# Reshaping a minibinder for Fas apoptotic inhibitory molecule 1

The target, from Euteleosteomorpha, is Fas apoptotic inhibitory molecule 1, or possibly one domain of it: MSGDLVGVWEVALSDGVHRIEFEHGTTTGKRVIYIDGKEIVRRDWMFKLVGKETFNVGSVDTKATINIDAVSGFAYKYTLEINGKSLKTYM

The starting design is a 93-residue minibinder: ESAIYTITFEDPDVELDEDAGISKAKATITDEETGESYEAYVVATKVDKDTNRYEIVAYDENNLAIGRGYFELLSFKGNVLRVRQYNPDDDNQ

Here is the predicted structure of the unmutated complex.
Amino acid sequence: MSGDLVGVWEVALSDGVHRIEFEHGTTTGKRVIYIDGKEIVRRDWMFKLVGKETFNVGSVDTKATINIDAVSGFAYKYTLEINGKSLKTYM
Amino acid sequence: ESAIYTITFEDPDVELDEDAGISKAKATITDEETGESYEAYVVATKVDKDTNRYEIVAYDENNLAIGRGYFELLSFKGNVLRVRQYNPDDDNQ
Repeated sequence: MSGDLVGVWEVALSDGVHRIEFEHGTTTGKRVIYIDGKEIVRRDWMFKLVGKETFNVGSVDTKATINIDAVSGFAYKYTLEINGKSLKTYM
Repeated sequence: ESAIYTITFEDPDVELDEDAGISKAKATITDEETGESYEAYVVATKVDKDTNRYEIVAYDENNLAIGRGYFELLSFKGNVLRVRQYNPDDDNQ
């Protein structure tokens, strides 16, 4: 597992529980999203270190968004929203 | 392939100092692939004396780092900086 793992969430949807993992590298701006161990988004380069990543989860394509917000220095806060509701981070 | 950005400074007299880089200055940052742009306060700091490589950090109005990258200088003409991103953890010059 990469040292850039910054977020882990488990989401209960109509088709079961899904594990969402997020990697964020602040040197290159790398962003990687895994759903149930499968890589679904990879950006190897991004100058911008804040923002949103929106993607689908589960059999009915439930909309999920990871928010990246600056806190201090090069420290960032990561929150997951499902259908507009924020979930607790379990890292 | 590495990303290329154009950084256009508000001050037309901004200078790239060979040793110090660019002191904090307001600029518009444009991703050349997507055309997306945003404003920030930019600092460029030379990584190595023997290369044209810089760390560039973008700050918001609250002095929070909203962007960072390591870049090779492609050109600096007037108040327009054009750079190519690289991974500093690779042992290339």

The site on the target is mostly loops: T26 to T28, W45 to V50, and G73 and F74, bordered by strand residues A70 to S72 and Y76. The binder's fifth strand lies along it, with I66 and R68 making backbone hydrogen bonds to target L49 and F47. Side chains from several binder strands gather around F47.

All structures and effects here come from computer prediction, and none has been measured. Each mutant is built on the running best and compared with it.

## 1. Y5W and R68M

This pair is computed to be unfavorable. In the binder's first strand, tryptophan adds contact with target M46 but lacks tyrosine's hydrogen bond to the F47 backbone. Methionine at 68 keeps the strand pairing and still touches target F74, yet gives up arginine's hydrogen bonds to T26. Either loss could matter.

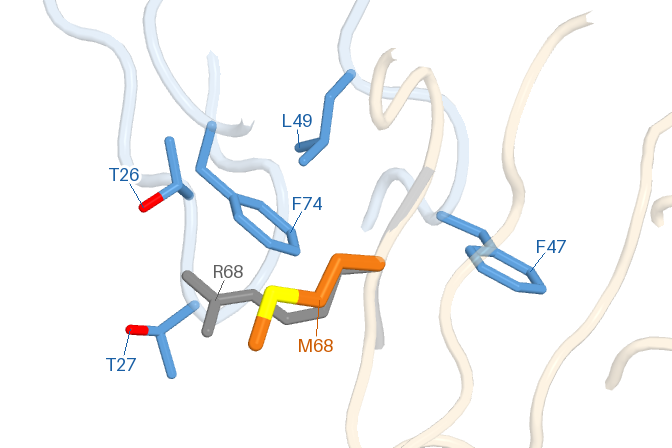
R68M near target T26, F47 and F74, with the old side chain gray, the new one orange and target residues blue. Here and below, any dashes link polar atoms that lie close in one sampled model; the text goes by what most predictions agree on, which may be fewer bonds.

## 2. R68M and Y70Q

Together, these fifth-strand changes are computed to be strongly unfavorable. The bonds to target T26 disappear again, and glutamine does not maintain tyrosine's contact with T27. Binder Q85 also lets go of T28 and W45, suggesting a looser hold on the whole threonine loop.

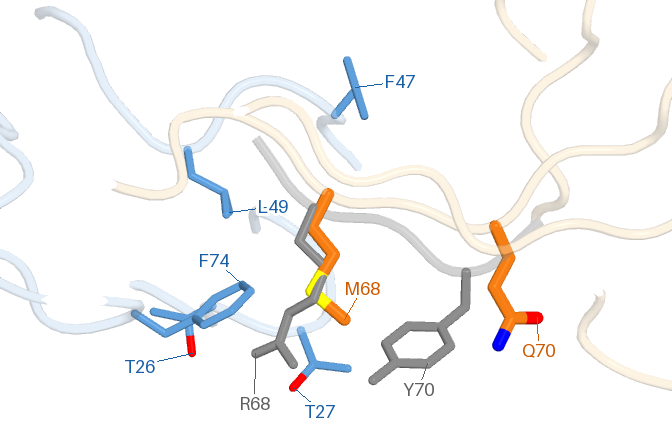
R68M and Y70Q beside target T26, T27, F47 and F74.

## 3. Q85A

Q85A is computed to be favorable and becomes the running best. Alanine, in the sixth strand, gives up glutamine's hydrogen bond to the target's T28 backbone but still touches W45. Binder A3 and Y5 now reach W45 too, and Y38 meets F47. A smaller residue may let these target rings settle closer, offsetting hydrogen bonds also lost at binder Y5 and R68.

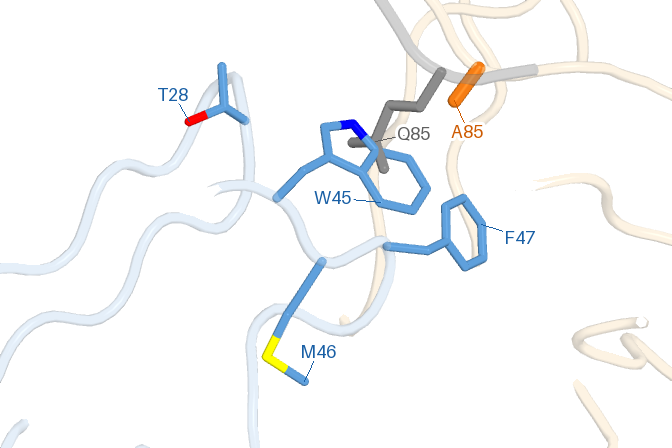
Q85A with target T28, W45, M46 and F47.

## 4. Y38F and A85L

The computed effect is strongly unfavorable. Phenylalanine in the third strand preserves tyrosine's contacts with target F47 and K48. Leucine at 85 reaches F47 as well as W45, but binder Y5 and F71 lose W45. Crowding by leucine is plausible, though the mutant does not separate the changes.

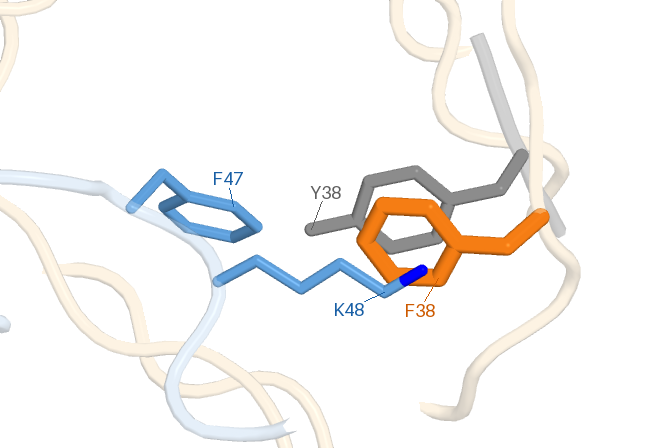
Y38F next to target F47 and K48.

## 5. Y38W

Y38W is computed to be neutral, so the running best keeps tyrosine. The larger ring lies against the same target residues, F47 and K48, while binder A58 loses touch with F47. The extra aromatic surface finds no new partner.

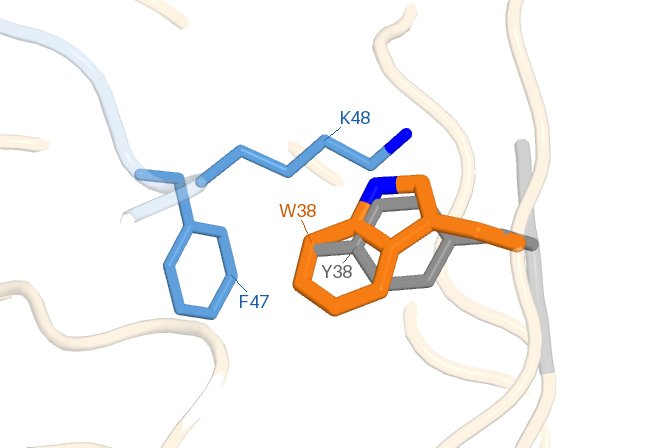
Y38W next to target F47 and K48.

## 6. A58L and R68G

Prediction rates this mutant unfavorable. Leucine in the fourth strand touches target F47, as alanine already does. Glycine at 68 retains the backbone pairing but loses both the T26 hydrogen bond and the F74 contact. Glycine also tends to destabilize strands, which may add to the cost.

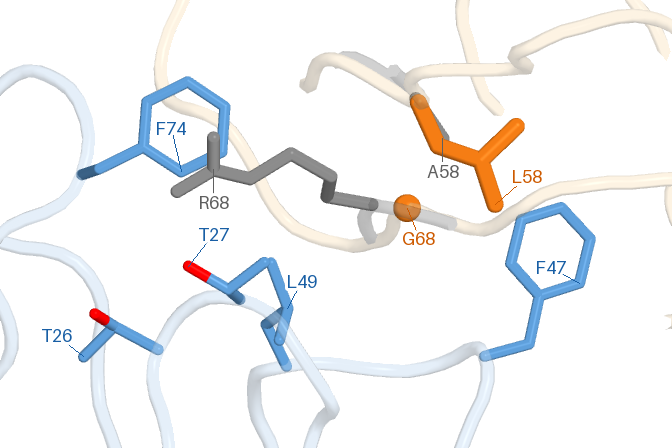
R68G and A58L among target T26, F47, L49 and F74.

## 7. A58S and F71Y

These changes are computed to be strongly unfavorable. Both residues stay against target F47, but the fifth-strand ring at 71 loses W45, as do binder A3 and Y5. Each change brings a hydroxyl into greasy surroundings with no new hydrogen bond to the target, a possible source of the penalty.

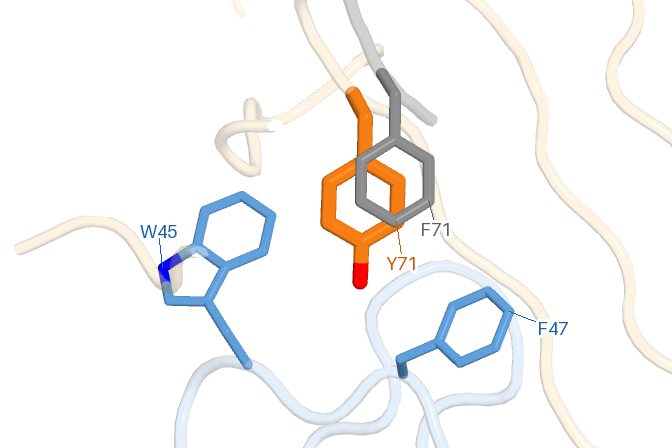
F71Y beside target W45 and F47.

## 8. Y38H

Histidine at 38 is computed to make little difference, and it is not kept. The smaller, more polar ring has no stable contact with the target, whereas tyrosine touches F47 and K48. Those contacts therefore seem to contribute little.

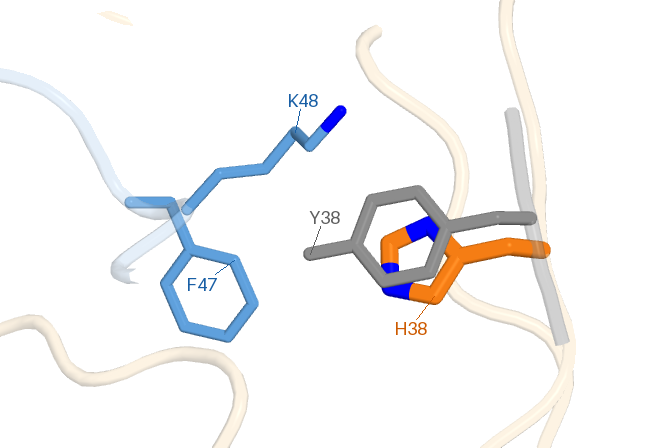
Y38H with target F47 and K48.

## 9. R68D

On its own, R68D is computed to be unfavorable. Aspartate keeps the pairing with target F47 and the contact with F74, but loses the hydrogen bond to T26's backbone. Arginine is long and can donate to a backbone carbonyl, while aspartate is short and normally an acceptor. That missing bond may also explain part of the methionine and glycine results.

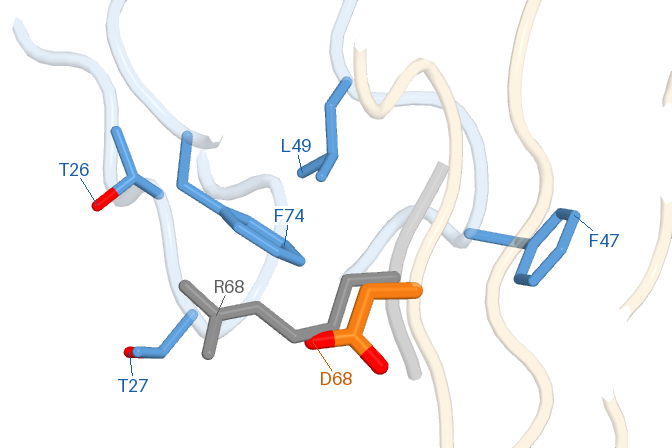
R68D near target T26, F47 and F74.

## 10. A65V and F71N

The computed outcome is unfavorable. Valine, in the loop before the fifth strand, keeps alanine's contact with target F74 and its backbone bond to Y76. Asparagine at 71 abandons both W45 and F47. Losing that aromatic packing is the more visible cost, although neither change is tested alone.

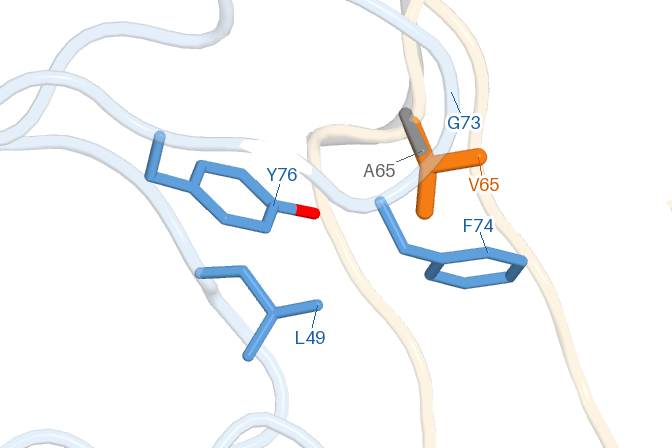
A65V with target L49, G73, F74 and Y76.

## 11. Y38W and G69M

This combination is computed to be favorable, and both changes enter the running best. Glycine 69, in the fifth strand, only grazes target F47, whereas methionine reaches T28, W45, M46 and F47. Binder E1 and S2 also engage W45 as Y5 and F71 release it, and Y5 regains its bond to F47.

Since Y38W alone is neutral, G69M probably supplies the gain. Its flexible, nonpolar side chain appears to fill space that glycine leaves empty.

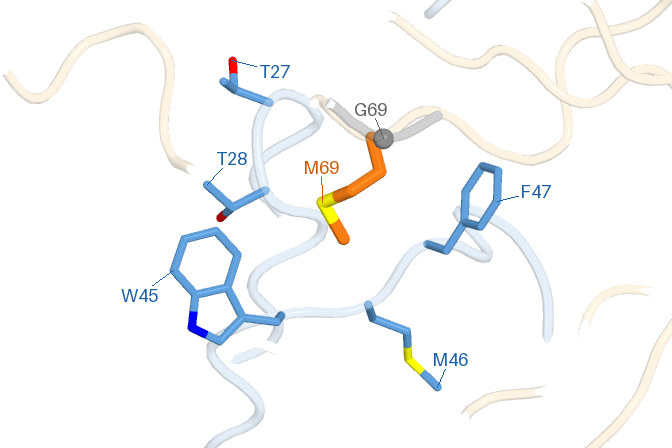
G69M among target T28, W45, M46 and F47.

## 12. I66K and A85L

The pair is computed to be strongly unfavorable. Lysine preserves the backbone bond to target L49 and the contact with V50, but puts a charge beside that nonpolar residue. Leucine at 85 still touches W45, while the binder's first three residues lose it, again consistent with crowding. A new salt bridge between binder E36 and target K48 does not rescue the mutant.

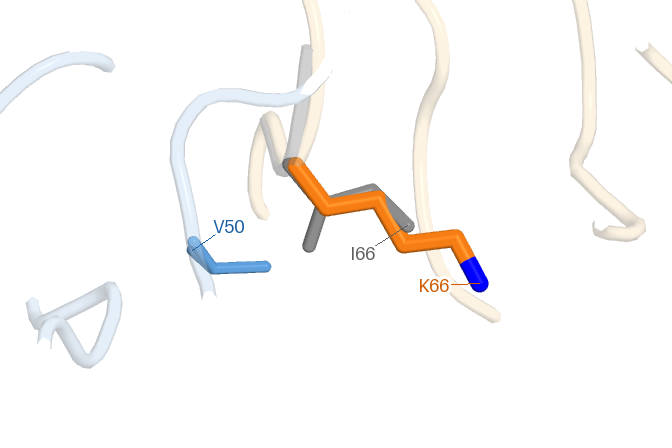
I66K beside target V50.

## 13. I56S

This single change is computed to be strongly unfavorable. Isoleucine in the fourth strand rests against target F47, and the small, polar serine no longer does. The binder's N-terminus also leaves W45. Position 56 appears to need hydrophobic bulk, for the target's ring and perhaps for the binder's own fold.

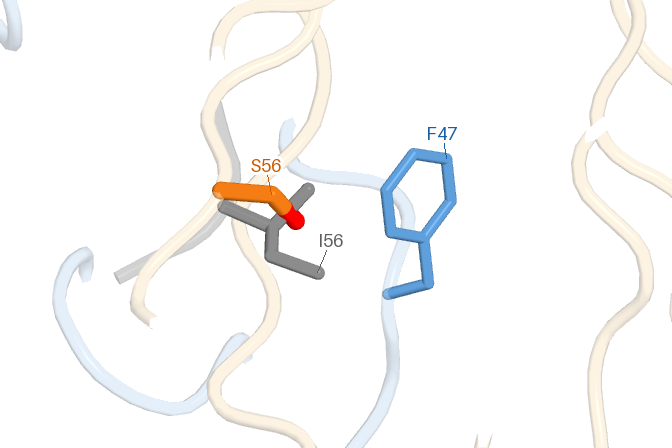
I56S near target F47.

## 14. S2I and G67V

The prediction here is strongly unfavorable. Isoleucine at 2 drops serine's contact with target W45. Valine at 67 presses against F47 and K48, which glycine only brushes, while binder Y5 loses its bond to F47 and I29 loses its contact. This fifth-strand position may have no room for a branched side chain, though S2I could share the blame.

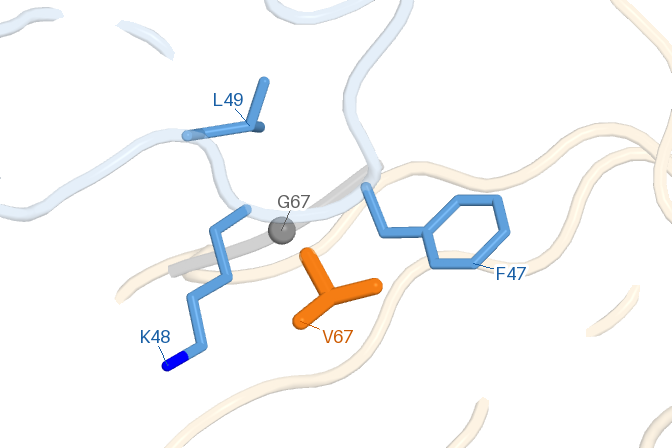
G67V with target F47, K48 and L49.

## 15. I7V and R68Y

Combined, these are computed to be strongly unfavorable. Shortening first-strand I7 removes a marginal contact with target F47. Tyrosine at 68 keeps F74 and adds T27 and L49, but forfeits the hydrogen bonds to T26. As with the other replacements for arginine, that loss is a likely contributor.

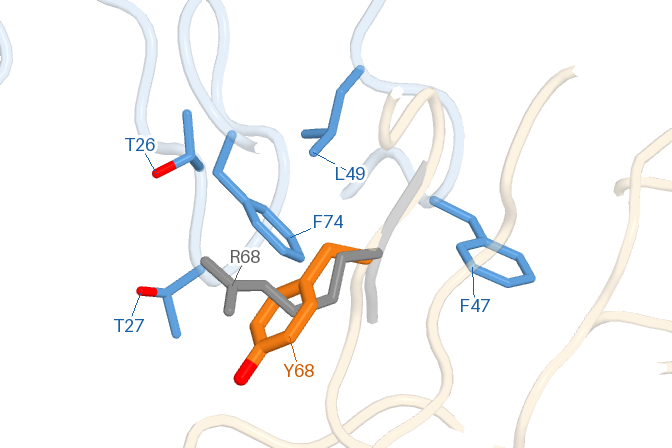
R68Y among target T26, T27, F47, L49 and F74.

## 16. I29R and N87F

This mutant is computed to be strongly unfavorable. Arginine in the second strand still touches target F47, but brings a charge into its hydrophobic surroundings. Phenylalanine at loop position 87 keeps W45 and loses T28, and the binder's N-terminus comes away from W45. Charge, bulk or both could be responsible.

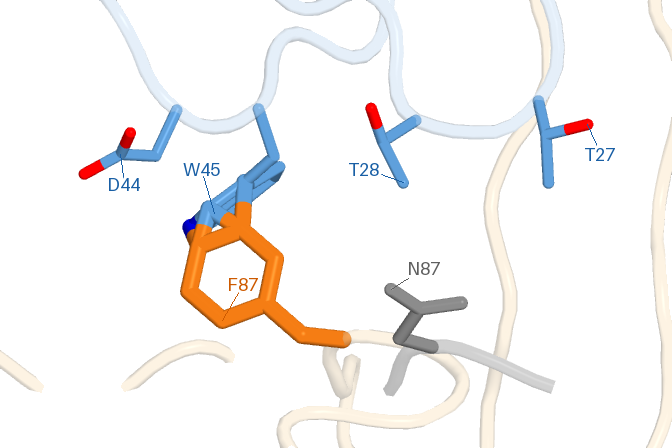
N87F near target T27, T28, D44 and W45.

## 17. I56F and Y86F

The two changes are computed to be favorable, and both are kept. Phenylalanine at 56 meets target F47 as isoleucine does, and loop residue 86 remains at the fringe of W45. An aromatic ring may fit F47 more snugly, but the contacts do not explain the gain or show which change provides it.

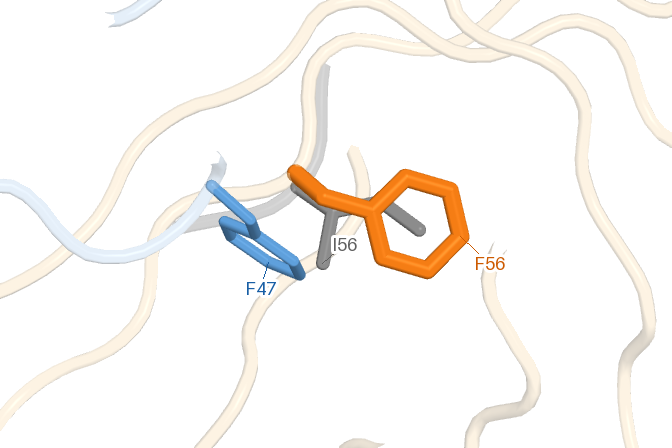
I56F beside target F47.

## What this target wants

The best design overall carries Y38W, I56F, G69M, Q85A and Y86F. It is computed to be much more favorable than the start, with a confidently predicted interface.

Its sequence is: ESAIYTITFEDPDVELDEDAGISKAKATITDEETGESWEAYVVATKVDKDTNRYEFVAYDENNLAIGRMYFELLSFKGNVLRVRAFNPDDDNQ

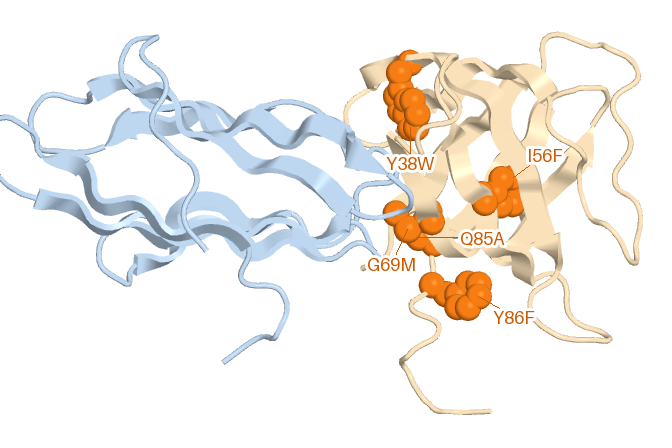
The final complex, with the target pale blue, the binder pale orange and side chains that differ from the start as orange spheres.

The predictions favor a hydrophobic cradle for target F47, built from binder Y5, I29, A58, F71 and a large nonpolar residue at 56. Methionine at 69 extends this cradle to target W45 and M46. Nearby, alanine is preferred at 85, while position 38 accepts tyrosine, tryptophan or histidine about equally.

They also favor keeping the fifth strand paired with target F47 and L49, with binder I66 against V50 and arginine at 68 reaching T26. Every mutant that replaces this arginine fares worse.

The clearest things to avoid are a small polar residue at 56 and an acid at 68. Evidence from paired changes also argues against polar or charged groups at 29, 58, 66 and 71, and against added bulk at 67, 85 and 87. In these models, a larger side chain seems to help where it fills a gap without displacing the neighbors that hold F47.